User: The target is a DUF433 domain-containing protein from the Bacteroidota/Chlorobiota group, possibly just one domain of it.

Target sequence: MLTLSVVTPEKKKQIGLTDMNEWQKRITINPDQCGGRPCIRGLRIRVIDILDLLAAGLNQDEILDELPDLEKEDILAALKYASKKLDHPVIAA

Starting 79-residue minibinder: SSELYAAFREVLREAKNEKDKEFARAFIDEVDKLLEEKGKVTREDLRNIMRRLVRDNPDISDAARVRLLTFFARYFENQ

Predicted structure:
């Protein structure tokens, strides 16, 4: 059987193309939750909460131990989100 | 004390249920005891208090825990 190959949505998922942006799906912004601040997967844990815990000296394993609803990828997503939000020019210092 | 009470009231206002409020009150009481006994509270002290209270109150939400952990870590480490 001769067929012209077309990349299907299932094939794209199989090779991981859609997974490259999975961290964005872990960040939720709802006006009714956390005052509209960025939060993790609809939990009432804010991105800035994760940053504050890291700044207080907790490492990733300690954070996951203290907050069992979190996953390792949530911490990475919070860091990625914050990094992206800080990537902008500051006018004249 | 005004900054500590303001933060404590914010935690209580954000609490979703009475169990989270009871947890926040118990946490503050433990912090106050250590401040009276030792004059200060360390990050390790806060973690030990949190672990004990979670062990005794397993239904407490991570949201309530993170609010208290981050606030007191910042308050006592950065002030």
């Amino acid at each position: 059987m001769l067929t012209l190959s077309v990349v299907t949505p299932e094939k794209k998922k199989q090779i991981g193309l859609t997974d490259m942006n999975e961290w964005q799906k872990r960040i939720t912004i709802n006006p009714d939750q956390c005052g509209g601040r960025p939060c993790i997967r609809g939990l009432r844990i804010r991105v800035i909460d994760i940053l504050d815990l890291l700044a207080a000296g907790l490492n990733q394993d300690e954070i996951l131990d203290e907050l069992p609803d979190l996953e390792k990828e949530d911490i990475l997503a919070a860091l990625k989100y914050a990094s992206k939000k800080l990537d902008h020019p500051v006018i004249a210092a | 004390s005004s900054e500590l009470y303001a933060a404590f009231r914010e935690v209580l206002r954000e609490a979703k249920n009475e169990k989270d409020k009871e947890f926040a009150r118990a946490f503050i009481d433990e912090v106050d005891k250590l401040l009276e006994e030792k004059g200060k509270v360390t990050r390790e002290d806060l973690r030990n208090i949190m672990r004990r209270l979670v062990r005794d109150n397993p239904d407490i939400s991570d949201a309530a825990r993170v609010r208290l952990l981050t606030f007191f870590a910042r308050y006592f480490e950065n002030q």

What is the site like?

Advisor: The target's helices contribute Ile48, Asp49, Asp52, Leu53, Ala56, Glu62, Asp65 and Glu66, and its loops add Arg44, Ile45, Arg46, Leu58, Leu67, Pro68, Asp69 and Leu70. Every structure here, and every gain, loss or tie, is a computational estimate rather than a measurement.

User: The starting binder is the incumbent, the best design so far. It has no reliable pose, so its contacts are unknown. Are D62Y and R67D, both in its fourth helix, likely to hurt the interaction?

Advisor: No, the predicted interaction stays about the same. The pose remains uncertain, and the incumbent stays.

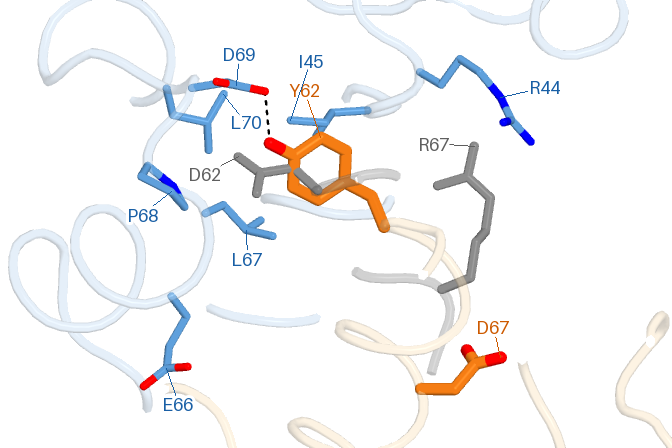
D62Y and R67D near target Arg44, Leu67 and Asp69, with old side chains gray, new ones orange and target residues blue. The close-ups each come from a single predicted structure, whose polar contacts are dashed; the text counts only contacts that most of the models share.

User: How should R47K in helix three, with V66L in helix four, rank against the incumbent?

Advisor: Below it in predicted binding. Both changes are conservative, and without a dependable pose neither can be singled out.

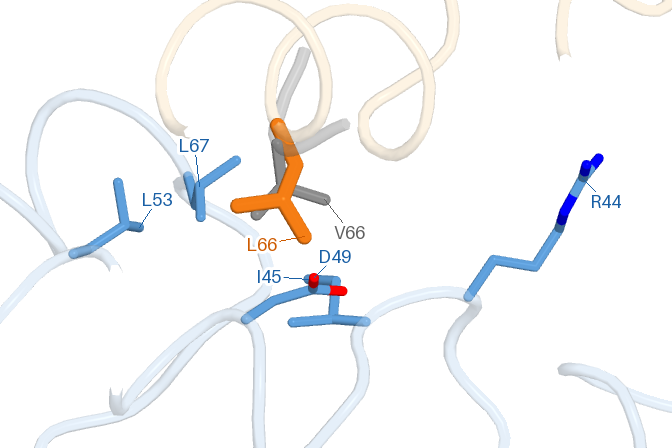
V66L with target Asp49, Leu53 and Leu67.

User: Is binding lost with R67Q alone?

Advisor: Yes, predicted binding declines. Glutamine removes a positive charge, but so does aspartate in the opening tie, so the cause is unclear.

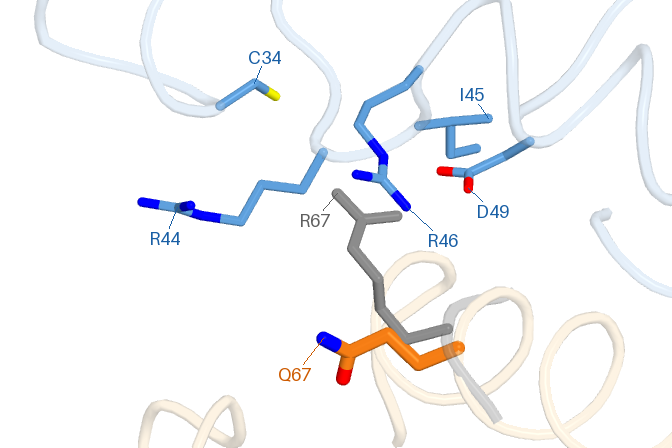
R67Q with target Arg44, Arg46 and Asp49.

User: Judge R65M with R67P, both in helix four: does binding drop?

Advisor: Yes, it is predicted to drop, still with no settled pose. Proline lacks a backbone NH and may disrupt the helix.

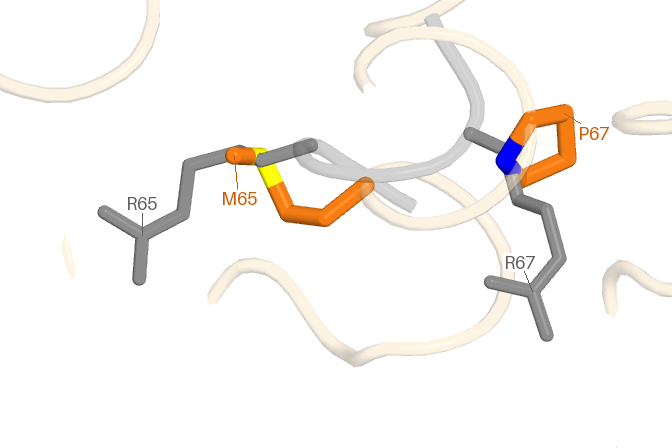
R65M and R67P, the old binder laid onto the new pose, with no target residue close enough to draw.

User: Is R65F by itself likely to hurt?

Advisor: Yes, the prediction worsens. A flexible cation becomes a greasy ring, and the placement stays unresolved.

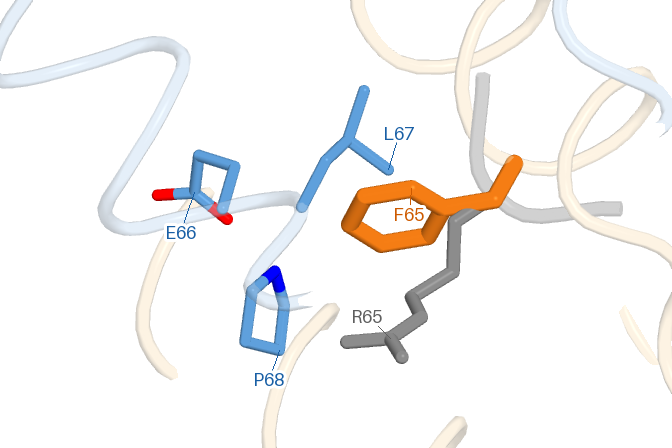
R65F with target Glu66, Leu67 and Pro68.

User: Where does K16E, in a binder loop, rank when paired with D62N?

Advisor: Level with the incumbent in the prediction. No trustworthy pose emerges, and neither change is kept.

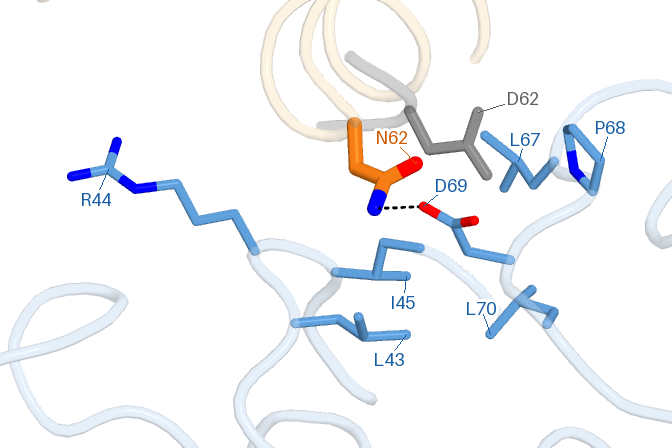
D62N with target Arg44, Leu67 and Asp69.

User: Is binding lost with R65W?

Advisor: Yes, computed binding declines, again without a firm pose. Both aromatics fare worse here, suggesting that arginine's charge or flexibility matters.

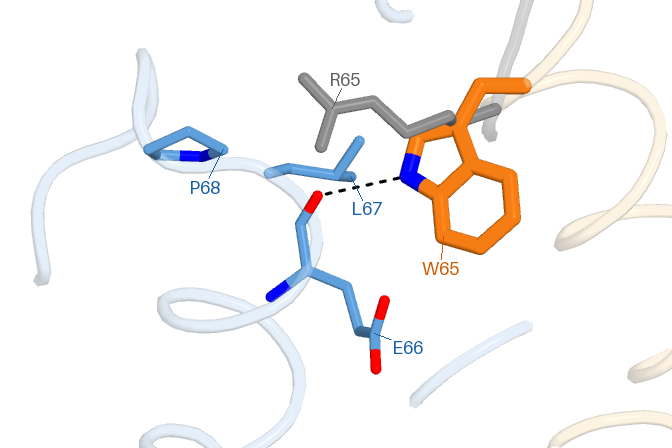
R65W with target Glu66, Leu67 and Pro68.

User: Judge E22R in helix two with R43F in helix three, neither with known contacts. Does binding drop?

Advisor: No, predicted binding climbs sharply, and a credible pose appears. Binder Phe43 rests against target Ala56 and Leu58, while binder Arg22 makes no consistent contact. A ring on that nonpolar patch is a plausible explanation, though the changes come together and Arg22 could help indirectly. Both carry forward in the new incumbent.

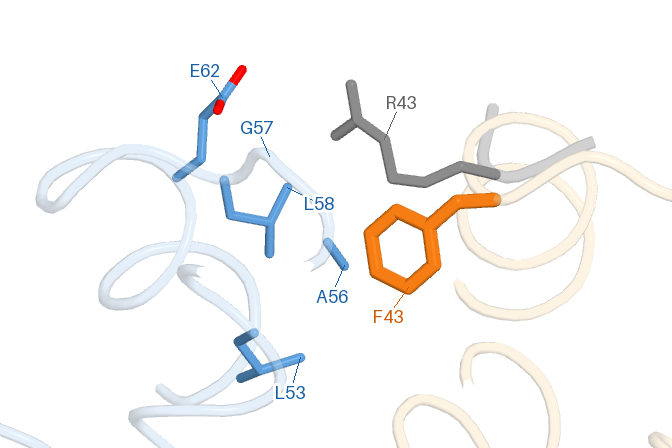
R43F with target Leu53, Ala56 and Leu58.

User: In helix four, binder Leu69 grazes target Leu53 and Glu66, and binder Glu77 has no regular partner. Are L69R and E77K likely to hurt?

Advisor: Yes, badly: predicted binding falls and the pose becomes unreliable. A charge replacing leucine may disturb nonpolar packing, but the reversal at 77 could also contribute.

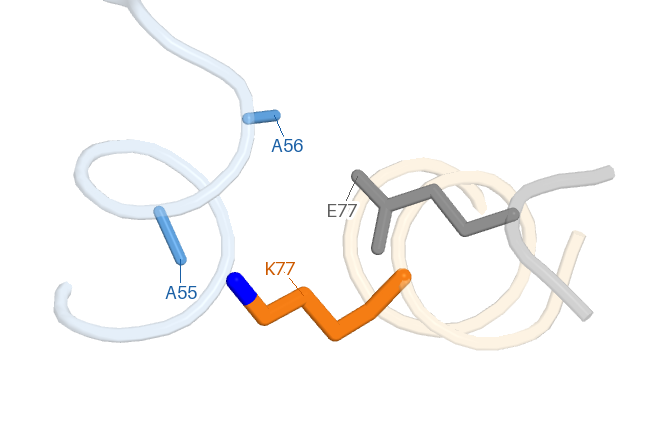
E77K, the variant laid onto the earlier pose, with target Ala55 and Ala56.

User: Binder Asp62 lies against target Leu67, Pro68 and Asp69, hydrogen-bonding to Asp69's backbone despite their like charges. Binder Arg67 salt-bridges target Asp49, close to the positive Arg46. How does D62L with R67K rank?

Advisor: Far below the incumbent in predicted binding, with no dependable pose. Leucine's side chain cannot hydrogen-bond, and lysine has less reach than arginine, so either could be responsible.

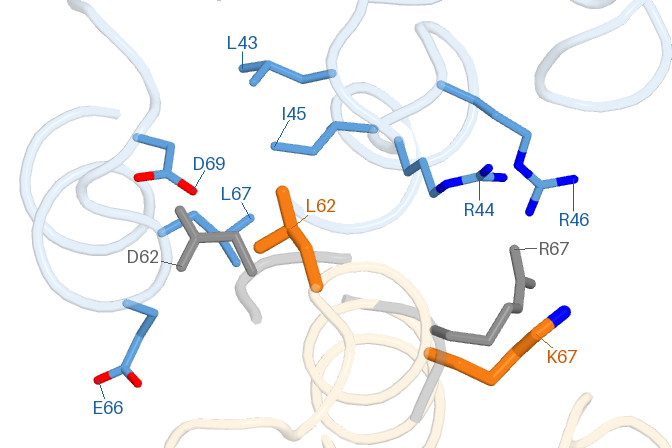
D62L and R67K with target Arg44, Arg46, Leu67 and Asp69.

User: Binder Arg65 hydrogen-bonds to the backbone of target Glu66, and binder Val66 nestles against target Asp49, Leu53 and Leu67. Is binding lost with R65E and V66L?

Advisor: Yes, predicted binding declines steeply, and the pose is no longer clear. Glutamate cannot donate that bond and brings negative charge to an acidic stretch, while leucine may crowd valine's spot.

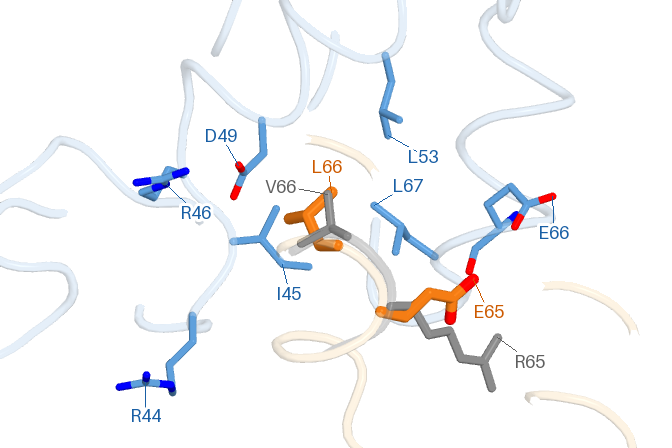
R65E and V66L, the variant laid onto the earlier pose, with target Asp49, Leu53, Glu66 and Leu67.

User: Binder Glu14, in helix one, just brushes target Arg44, and binder Glu77 still lacks a partner. Judge E14P with E77L: does binding drop?

Advisor: Yes, it drops heavily in the prediction. Pro14 still brushes Arg44, Leu77 finds no partner, and binder Arg74 now meets target Asp52 while nearing the like-charged Arg46. Those shifts explain little; proline may be straining the first helix.

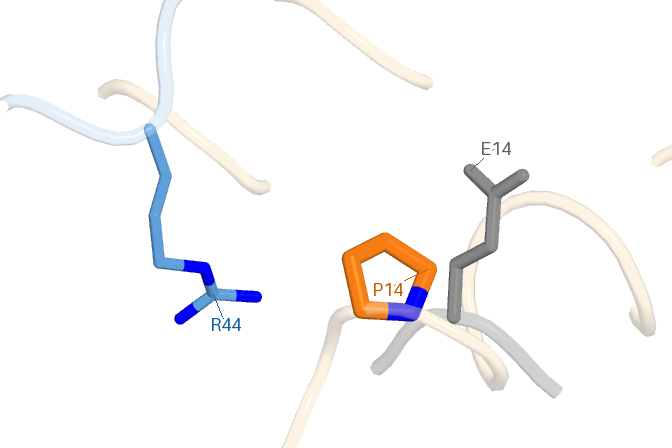
E14P with target Arg44.

User: Binder Ala24, in helix two, has no lasting target contact. Is A24V likely to hurt?

Advisor: Yes, the predicted interaction weakens. Valine stays off the target too, although binder Leu69 settles against target Glu66. Beta-branched valine suits helices less well than alanine, so the cost may be internal.

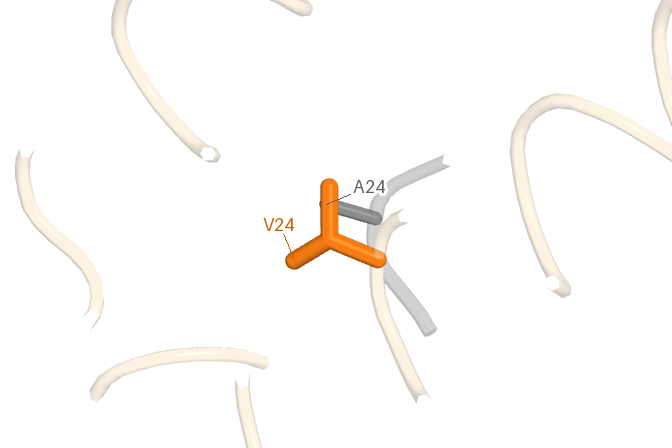
A24V, with no target residue close enough to draw.

User: Binder Asp20, in the same helix, also lacks a lasting contact. How does D20E rank?

Advisor: Above the incumbent in predicted binding, so it carries forward. Glu20 gains no steady contact to explain this. Glutamate generally favors helices more than aspartate does, which may steady the fold.

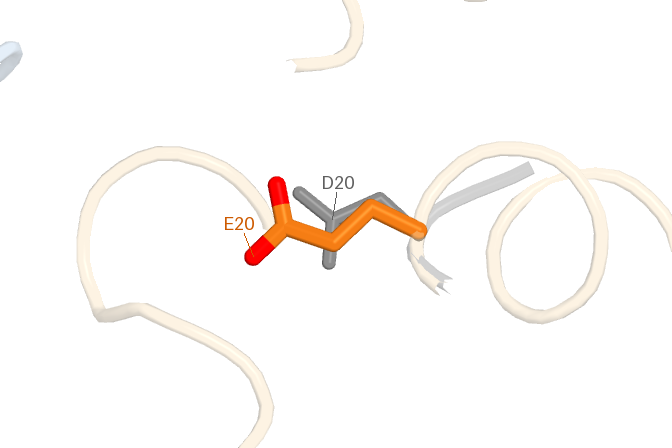
D20E, with no target residue near enough to show.

User: Binder Arg51, in helix three, skims target Glu66. Binder Asp62 keeps its backbone bond and now touches target Ile45 as well. Is binding lost with R51Y and D62M?

Advisor: Yes, computed binding falls a long way, leaving the pose uncertain. Methionine cannot replace aspartate's hydrogen bond, and tyrosine removes a positive charge near an acid. Either may matter.

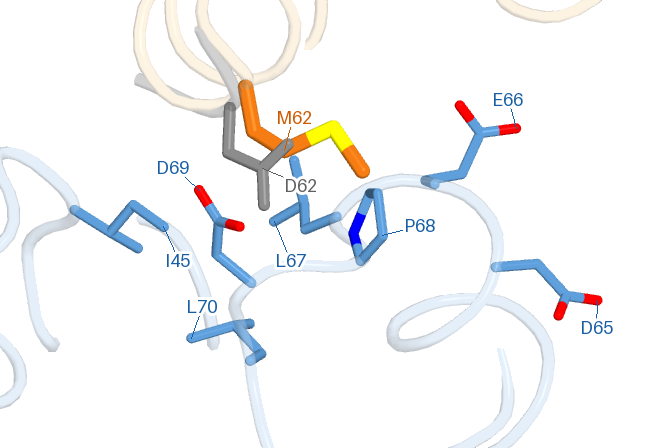
D62M, the variant laid onto the earlier pose, with target Ile45, Leu67, Pro68 and Asp69.

User: Binder Val66 still sits against target Asp49, Leu53 and Leu67. Judge V66K: does binding drop?

Advisor: Yes, predicted binding drops sharply, and no reliable pose remains. Despite the nearby acid, a long, charged chain probably fits poorly against two leucines. Both leucine-bearing variants also lose, consistent with a preference for something compact and nonpolar.

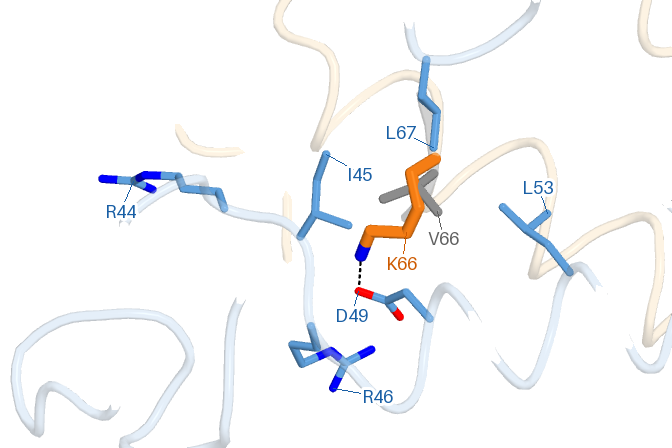
V66K with target Asp49, Leu53 and Leu67.

User: Neither binder Val54, in helix three, nor Glu77 touches the target consistently. Are V54R and E77N likely to hurt?

Advisor: No, they are predicted to help, and both join the incumbent. Binder Arg54 hydrogen-bonds to the backbone of target Asp65 and leans on Pro68, while Asn77 has no steady partner. Binder Arg47 stops packing against target Glu66, and binder Asp62 leaves target Ile45. Arginine's reach plausibly explains the gain, though this round doesn't isolate it.

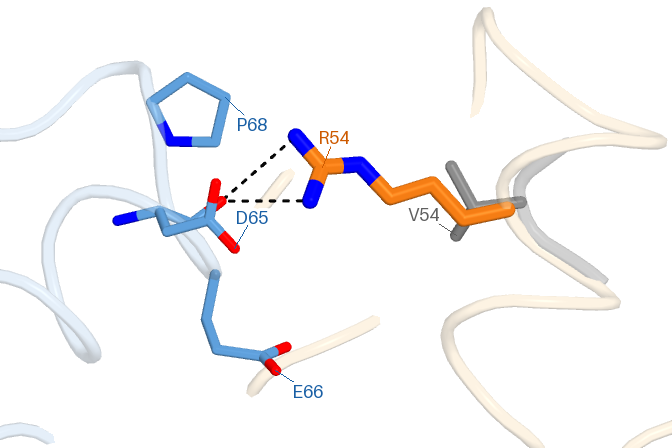
V54R with target Asp65, Glu66 and Pro68.

User: Binder Asp62 now touches target Leu67 and Asp69, retaining the backbone bond, and its neighbor Ala63 rests on target Arg44. How does D62N with A63E rank?

Advisor: Far below the incumbent in predicted binding. Binder Glu63 gains a salt bridge to target Arg44, and Asn62 touches target Ile45 and Leu67, bonding to Asp69 but no longer through its backbone. Binder Arg47 leaves target Leu58 for new contacts with Glu62, Asp65 and Glu66. Binder Glu14 loses a salt bridge to target Arg46, and binder Arg54 loses its backbone bond. The rearrangement seems to cost more than the new pairings return.

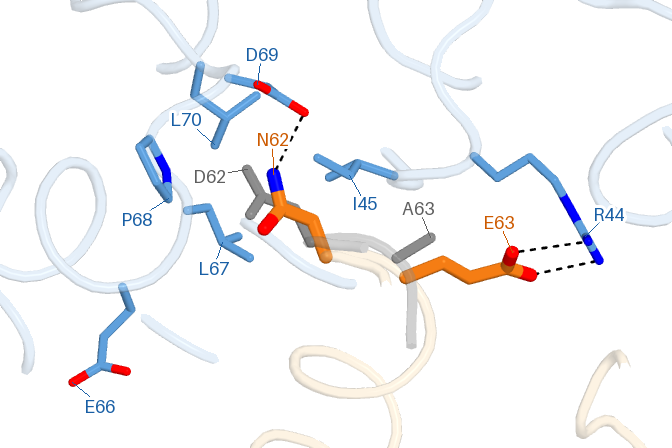
D62N and A63E with target Arg44, Ile45, Leu67 and Asp69.

User: In the incumbent, binder Arg54 holds target Asp65 and Pro68, and binder Asp62 bonds to target Asp69's backbone. Is binding lost with R54A and D62N?

Advisor: Yes, predicted binding declines greatly. Ala54 loses both contacts, and Asn62 touches target Leu67 but again swaps the backbone bond for another to Asp69. Binder Glu14 again loses its bridge, and binder Arg47 shifts from target Leu58 toward Glu66. D62N is common to both setbacks, though never tried alone. Its earlier tie, on a binder lacking a reliable pose, says little about this interface.

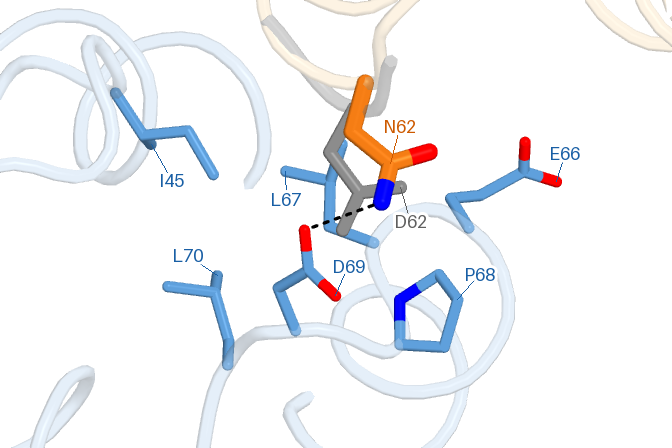
D62N with target Ile45, Leu67 and Asp69.

User: Which design is best overall?

Advisor: The one carrying D20E, E22R, R43F, V54R and E77N, which has a confidently modelled interface and is predicted to bind far better than the start.

Its sequence: SSELYAAFREVLREAKNEKEKRFARAFIDEVDKLLEEKGKVTFEDLRNIMRRLRRDNPDISDAARVRLLTFFARYFNNQ

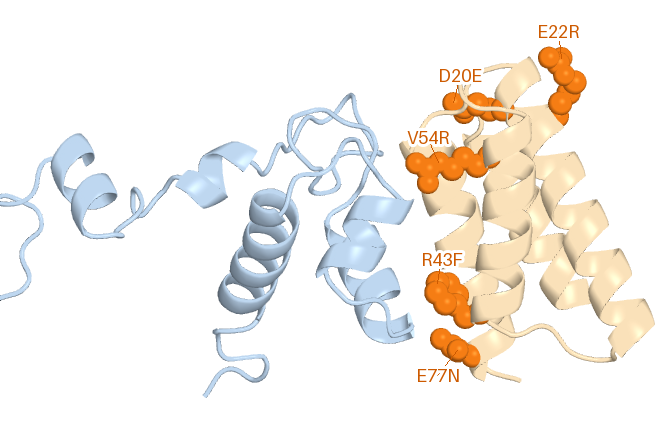
The whole final complex, target pale blue and binder pale orange, with side chains that differ from the start as orange spheres.

User: What does this target want from a binder?

Advisor: The predictions favor nonpolar contacts supported by arginines that reach the target's acids and backbone. In helix three, that means a ring like Phe43 on target Ala56 and Leu58, Arg47 bridging target Glu62 and Glu66, and Arg54 reaching target Asp65's backbone.

In helix four, they favor compact Val66 against target Asp49 and Leu67, with Thr70 on target Asp49, Asp52 and Leu53. Binder Arg67 and Arg74 pair with target Asp49 and Asp52 respectively, while binder Arg65 and Asp62 bond to the backbones of target Glu66 and Asp69. At the target's basic loop, binder Glu14 pairs with Arg46, and binder Lys16 and Ala63 rest on Arg44.

The predictions disfavor aromatics at binder position 65, longer side chains at 66 and, on evidence from paired changes only, helix prolines or replacing Asp62 once the pose is established. A new salt bridge need not pay if other contacts are lost, and positions off the interface, such as 20 and 24, appear to need helix-friendly residues.